Designing a minibinder against 3-phospho-D-glycerate guanylyltransferase

The target is the enzyme 3-phospho-D-glycerate guanylyltransferase from Hyphomicrobiales. Its site spans helices and loops, mixing arginines and other polar residues with small hydrophobic patches. The binder has 76 residues and meets this surface with two helices.

Target sequence: MDKKATPTQICALVPVKRLEQAKSRLAPRLTAHQRAGLAEAMLRDVLEVLSSVSQLAGLAVITSDAAVAAIAKDYGAIVIGDLDNAGINNAVRCGQKKLAEAGYTGVLVVPADIPFLNAQEIETALSALAKCDVLITPANRDGGTNLLGLSPPTAMEPSFGLHSFRRHRAMAQATGLEVAVLPLEGAGHDVDLPADLWLVPSRGPAARTRRLLSQLGQNITPASPGIIQETSSPWTTSRC

Starting binder sequence: GEYMRRDIRWQMQETQNHIDNIQRMTAQQKRALAAVLASGLGLHKKIRAKRNFLRALAEDLATNQQRYADLEAMLQ

All structures and binding effects described here are computed predictions, not laboratory measurements. Each variant is made from, and compared with, the best design so far, called the reference. Replacements are always in the binder.

Problem: What is the predicted binding verdict on Leu57 to Glu?

Solution: Strongly unfavorable, with much weaker binding predicted. Leu57, in the second helix, rests against target Arg167. Glutamate might seem a natural partner for arginine, but the variant cannot be placed reliably on the target, suggesting that nonpolar packing matters more here. Leu57 stays.

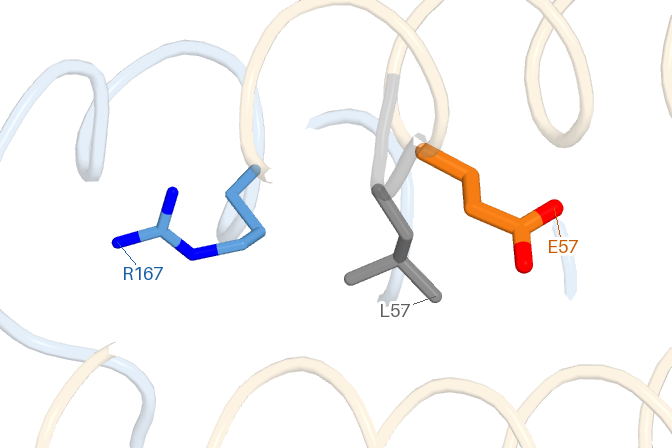
Leu57 to Glu beside target Arg167, with the old side chain gray, the new one orange and the target blue. Here and below, any dashes link polar atoms that lie close in one sampled model; only those that persist from model to model count as bonds in the text.

Problem: How does predicted binding shift, if at all, with Lys50 to Met?

Solution: It shifts upward. Lys50, in the second helix, hydrogen bonds to the backbone of target Ala174, whereas methionine only grazes that residue. The contacts do not explain the gain, though a nonpolar side chain may suit this neighborhood. Met50 enters the reference.

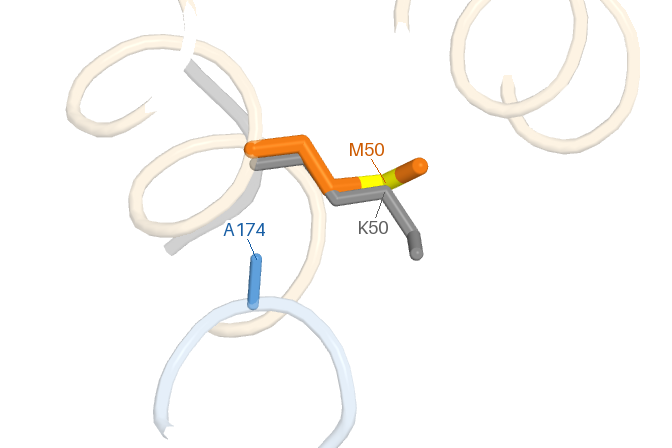
Lys50 to Met beside target Ala174.

Problem: Does Gln11 to Asn tighten or loosen the modelled complex?

Solution: It loosens it. Gln11, in the first helix, lies against target Arg25, while the shorter asparagine hydrogen bonds to target Ser24. Binder Tyr3 gains contacts with target Ala32 and Arg35, but binder Asp7 and Arg24 lose their packing against target Ala27 and Arg93, respectively. The losses may outweigh the gains, and Gln11 stays.

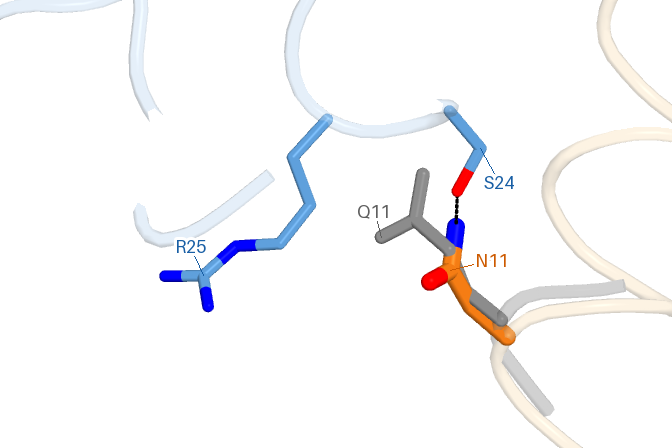
Gln11 to Asn with target Ser24 and Arg25.

Problem: What is the computed verdict on Asp60 to Glu?

Solution: Unfavorable, with weaker binding expected. Asp60, in the second helix, hydrogen bonds to target His163 and forms salt bridges with target Arg166 and Arg167. Glutamate keeps these and adds packing, so the contacts leave the decline unexplained. Asp60 is retained.

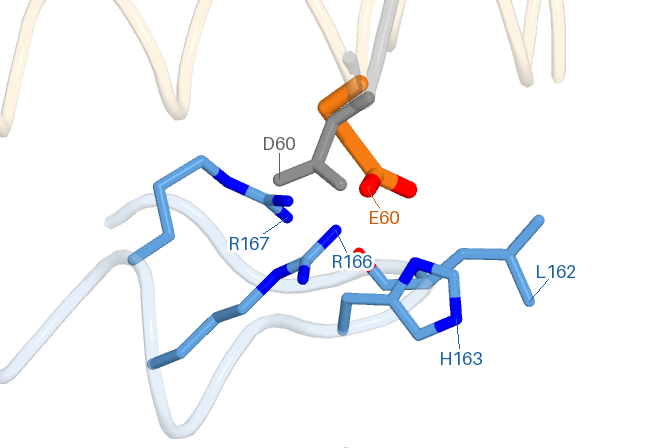
Asp60 to Glu among target Leu162, His163, Arg166 and Arg167.

Problem: Which way, if either, does Glu14 to Leu move predicted binding?

Solution: Sharply downward. Glu14, in the first helix, forms a salt bridge with target Lys17. Leucine has no charge to offer the lysine, which may be why no dependable complex emerges. Glu14 stays.

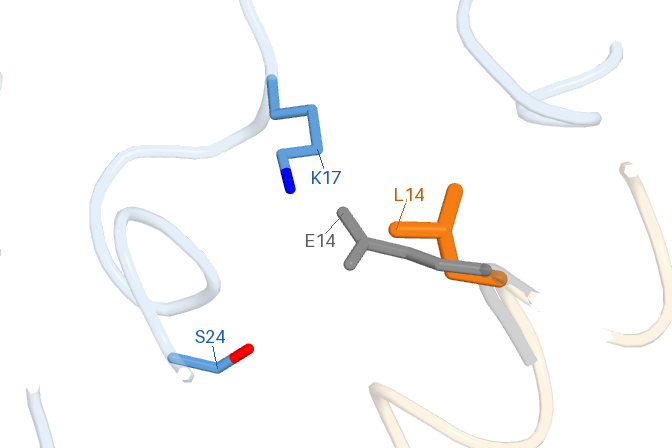
Glu14 to Leu, laid onto the reference pose, near target Lys17 and Ser24.

Problem: Do Met50 to Ile and Phe53 to Tyr together tighten or loosen the modelled complex?

Solution: They loosen it greatly. In the reference, Met50 brushes target Ala174, and Phe53, a helical turn away, sits on a hydrophobic patch of target Ala170, Met171 and Ala174. The variant's placement is uncertain, and this pair alone cannot show which replacement is responsible. The reference is unchanged.

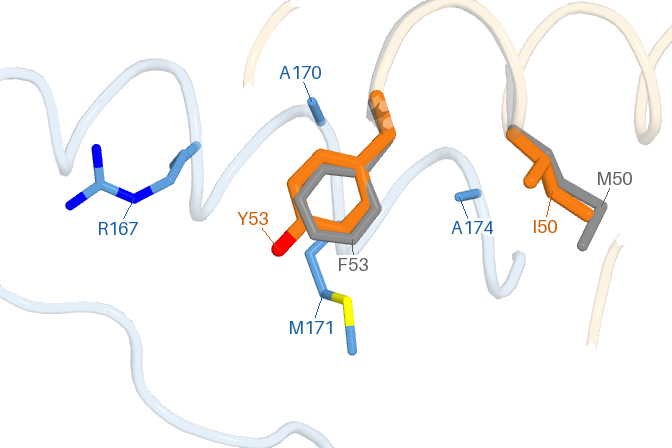
Met50 to Ile and Phe53 to Tyr with target Arg167, Ala170, Met171 and Ala174.

Problem: What is the predicted verdict on Met25 to Leu combined with Met50 to Ile?

Solution: Favorable, with stronger binding predicted. In the first helix, Leu25 keeps methionine's contact with target Met171 and trades target Ser159 for Glu157. Ile50 now settles against target Ala174. Nearby, binder Gln28 hydrogen bonds to target Glu157, binder Lys46 bonds to the backbone of target Ala174, and binder Ala49 meets target Gln173. Closer packing plausibly helps, but neither replacement can be credited alone. Both are carried forward.

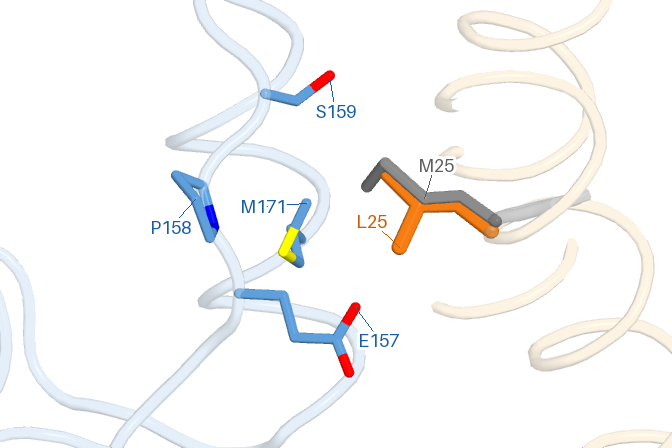
Met25 to Leu with target Glu157, Pro158, Ser159 and Met171.

Problem: How does computed binding respond to Asp7 to Val?

Solution: It shifts upward. Asp7, early in the first helix, touches target Ser24 and Ala27 and forms a salt bridge with target Arg35. Valine gives up the bridge but keeps the packing. Binder Tyr3 gains contact with target Ala27 and a hydrogen bond to the backbone of target Leu30, although binder Leu25 leaves target Met171. A compact nonpolar group appears to suit this spot better than a charge. Val7 joins the reference.

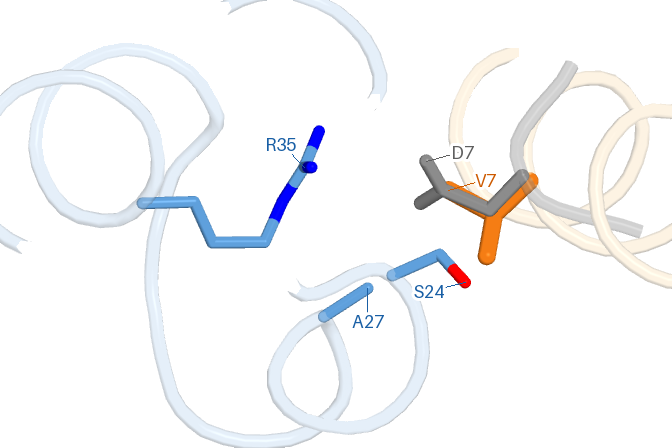
Asp7 to Val with target Ser24, Ala27 and Arg35.

Problem: Is the modelled complex tighter or looser with Asp60 to Tyr and Met74 to Tyr?

Solution: Much looser, with no trustworthy arrangement of the partners. Tyrosine cannot reproduce the salt bridges from Asp60 to target Arg166 and Arg167. Met74, late in the second helix, only skims target Trp235, Ser238 and Arg239. Position 60 is therefore the likelier cause, though it is not isolated. Neither replacement is kept.

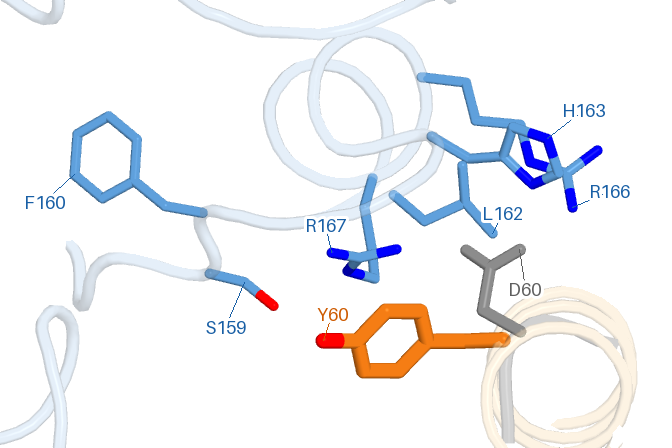
Asp60 to Tyr, laid onto the reference pose, near target His163, Arg166 and Arg167.

Problem: What verdict does the prediction give on Phe53 to Gly?

Solution: Strongly unfavorable, with far weaker binding expected. The phenyl ring covers target Arg167, Ala170, Met171 and Ala174, while glycine scarcely reaches Ala170. The binder shifts position, and its Lys46 and Ala49 lose their contacts around target Gln173 and Ala174. The ring seems to anchor this region, and glycine may also destabilize the helix. Phe53 stays.

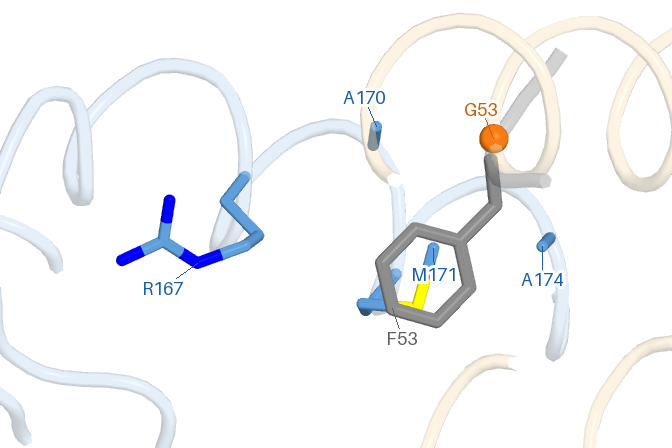
Phe53 to Gly with target Arg167, Ala170, Met171 and Ala174.

Problem: How does predicted binding shift, if at all, with Arg24 to Ile?

Solution: It shifts far downward. Arg24, in the first helix, lies against target Arg93 despite their like charges, and forms a salt bridge with target Glu157. Isoleucine removes the repulsion, yet the variant has no reliable placement. Losing a polar partner for Glu157 probably costs more. Arg24 is retained.

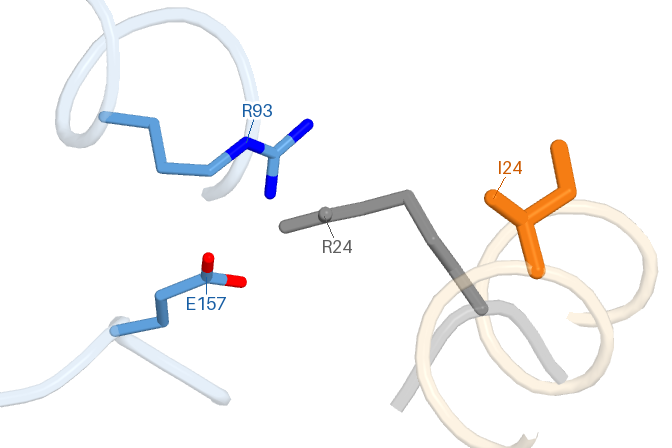
Arg24 to Ile, laid onto the reference pose, near target Arg93 and Glu157.

Problem: In the model, do Glu14 to Lys and Phe53 to Trp tighten or loosen the complex?

Solution: They loosen it severely, leaving its geometry uncertain. Lys14 would face target Lys17 with a like charge where there was a salt bridge, and tryptophan may be too bulky for the patch around target Ala170 and Ala174. Either or both could be responsible, and neither is kept.

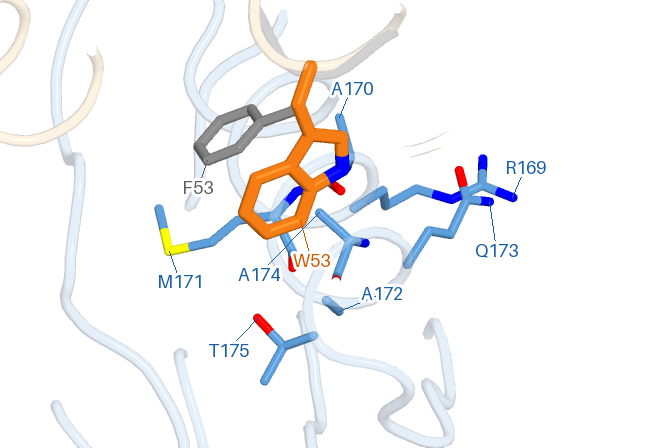
Phe53 to Trp, laid onto the reference pose, near target Ala170, Met171 and Ala174.

Problem: What is the computed verdict on Arg24 to Thr?

Solution: Strongly unfavorable, with much weaker binding predicted and no dependable fit. Threonine is polar, but probably too short to reach target Glu157 as arginine does. Like isoleucine, it also branches near the backbone, which helices tend to disfavor. Arg24 stays.

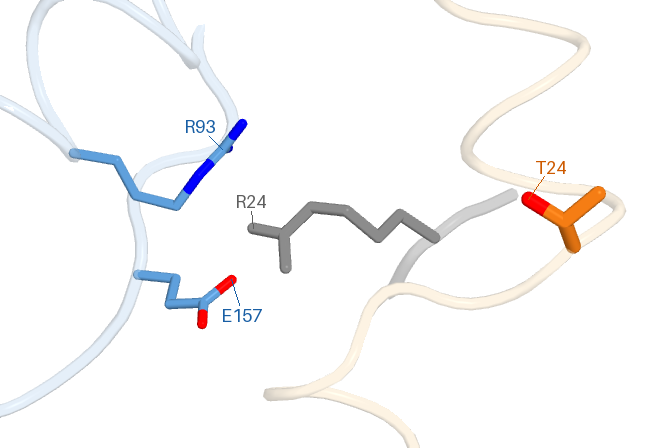
Arg24 to Thr, laid onto the reference pose, near target Arg93 and Glu157.

Problem: Which way, if either, does predicted binding move with Phe53 to Tyr alone?

Solution: It moves downward. Tyrosine touches the same target residues as phenylalanine, but binder Lys46 loses its hydrogen bond to the backbone of target Ala174. The added hydroxyl may sit awkwardly on this largely nonpolar patch. Phe53 is retained.

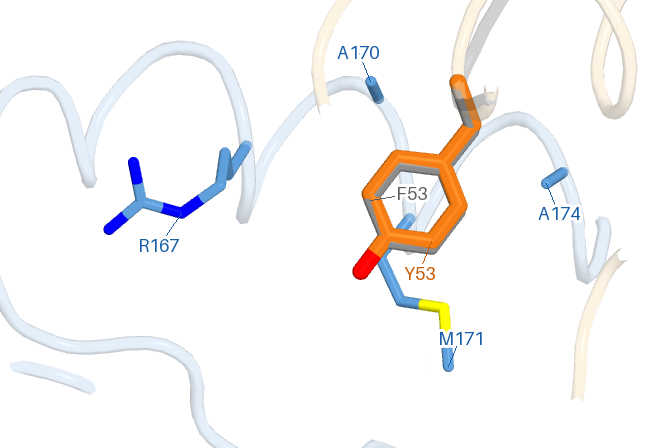
Phe53 to Tyr with target Arg167, Ala170, Met171 and Ala174.

Problem: Does Ala56 to Ile tighten or loosen the modelled complex?

Solution: It tightens it greatly. Ala56, in the second helix, hardly reaches target Arg166, whereas isoleucine nestles against Arg166 and Arg167, probably filling space along their nonpolar stems. Binder Asn21, Ile22 and Leu25 gain packing against target Ser159, Arg167 and Met171, respectively. In exchange, Asn21 loses its hydrogen bond to target Arg93, and Leu25 leaves target Glu157. Ile56 is carried forward.

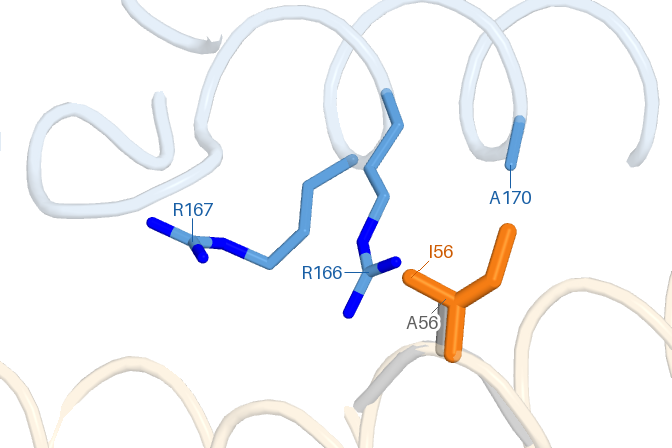
Ala56 to Ile with target Arg166, Arg167 and Ala170.

Problem: What is the predicted binding verdict on Arg24 to Tyr?

Solution: Indifferent, with no real change predicted. Tyrosine leaves target Arg93 and exchanges the salt bridge to target Glu157 for a hydrogen bond and packing. Binder Leu25 regains contact with Glu157 as binder Gln28 loses its bond there. A long side chain with a polar tip appears sufficient, even without a charge. The reference keeps Arg24.

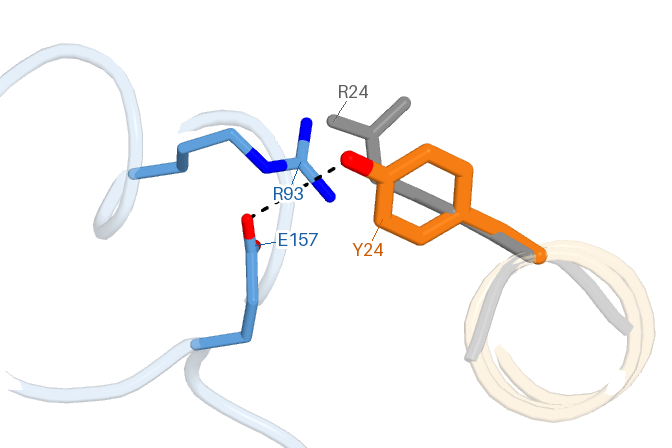
Arg24 to Tyr with target Arg93 and Glu157.

The best design overall carries Asp7 to Val, Met25 to Leu, Lys50 to Ile and Ala56 to Ile. It is predicted to bind far better than the start, and its interface is modelled with confidence.

Final binder sequence: GEYMRRVIRWQMQETQNHIDNIQRLTAQQKRALAAVLASGLGLHKKIRAIRNFLRILAEDLATNQQRYADLEAMLQ

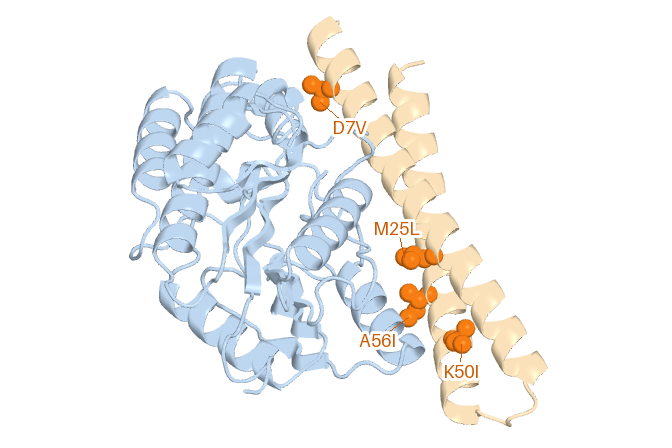
The whole final complex, with the target pale blue, the binder pale orange and the side chains that differ from the start as orange spheres.

Against this target, the predictions favor a hydrophobic face on the binder's second helix, laid along the target helix from Arg166 to Ala174. Phe53 is central, flanked by Ile50, Ile56 and Leu57. Beside them, Asp60 pairs with the target's arginines and fares better than the longer glutamate. On the first helix, the predictions favor a small nonpolar residue at position 7, an acid at 14 for target Lys17, and a long hydrogen bond donor at 24, such as arginine or tyrosine, for target Glu157. Leu25 is supported only in combination with Ile50.

The predictions disfavor removing the ring at binder position 53 or adding a hydroxyl to it, shortening Gln11, losing the acid at 14, and placing short branched residues at 24. They also disfavor glutamate at 57, which suggests that a target arginine can call for nonpolar packing along its stem as well as an opposite charge at its tip.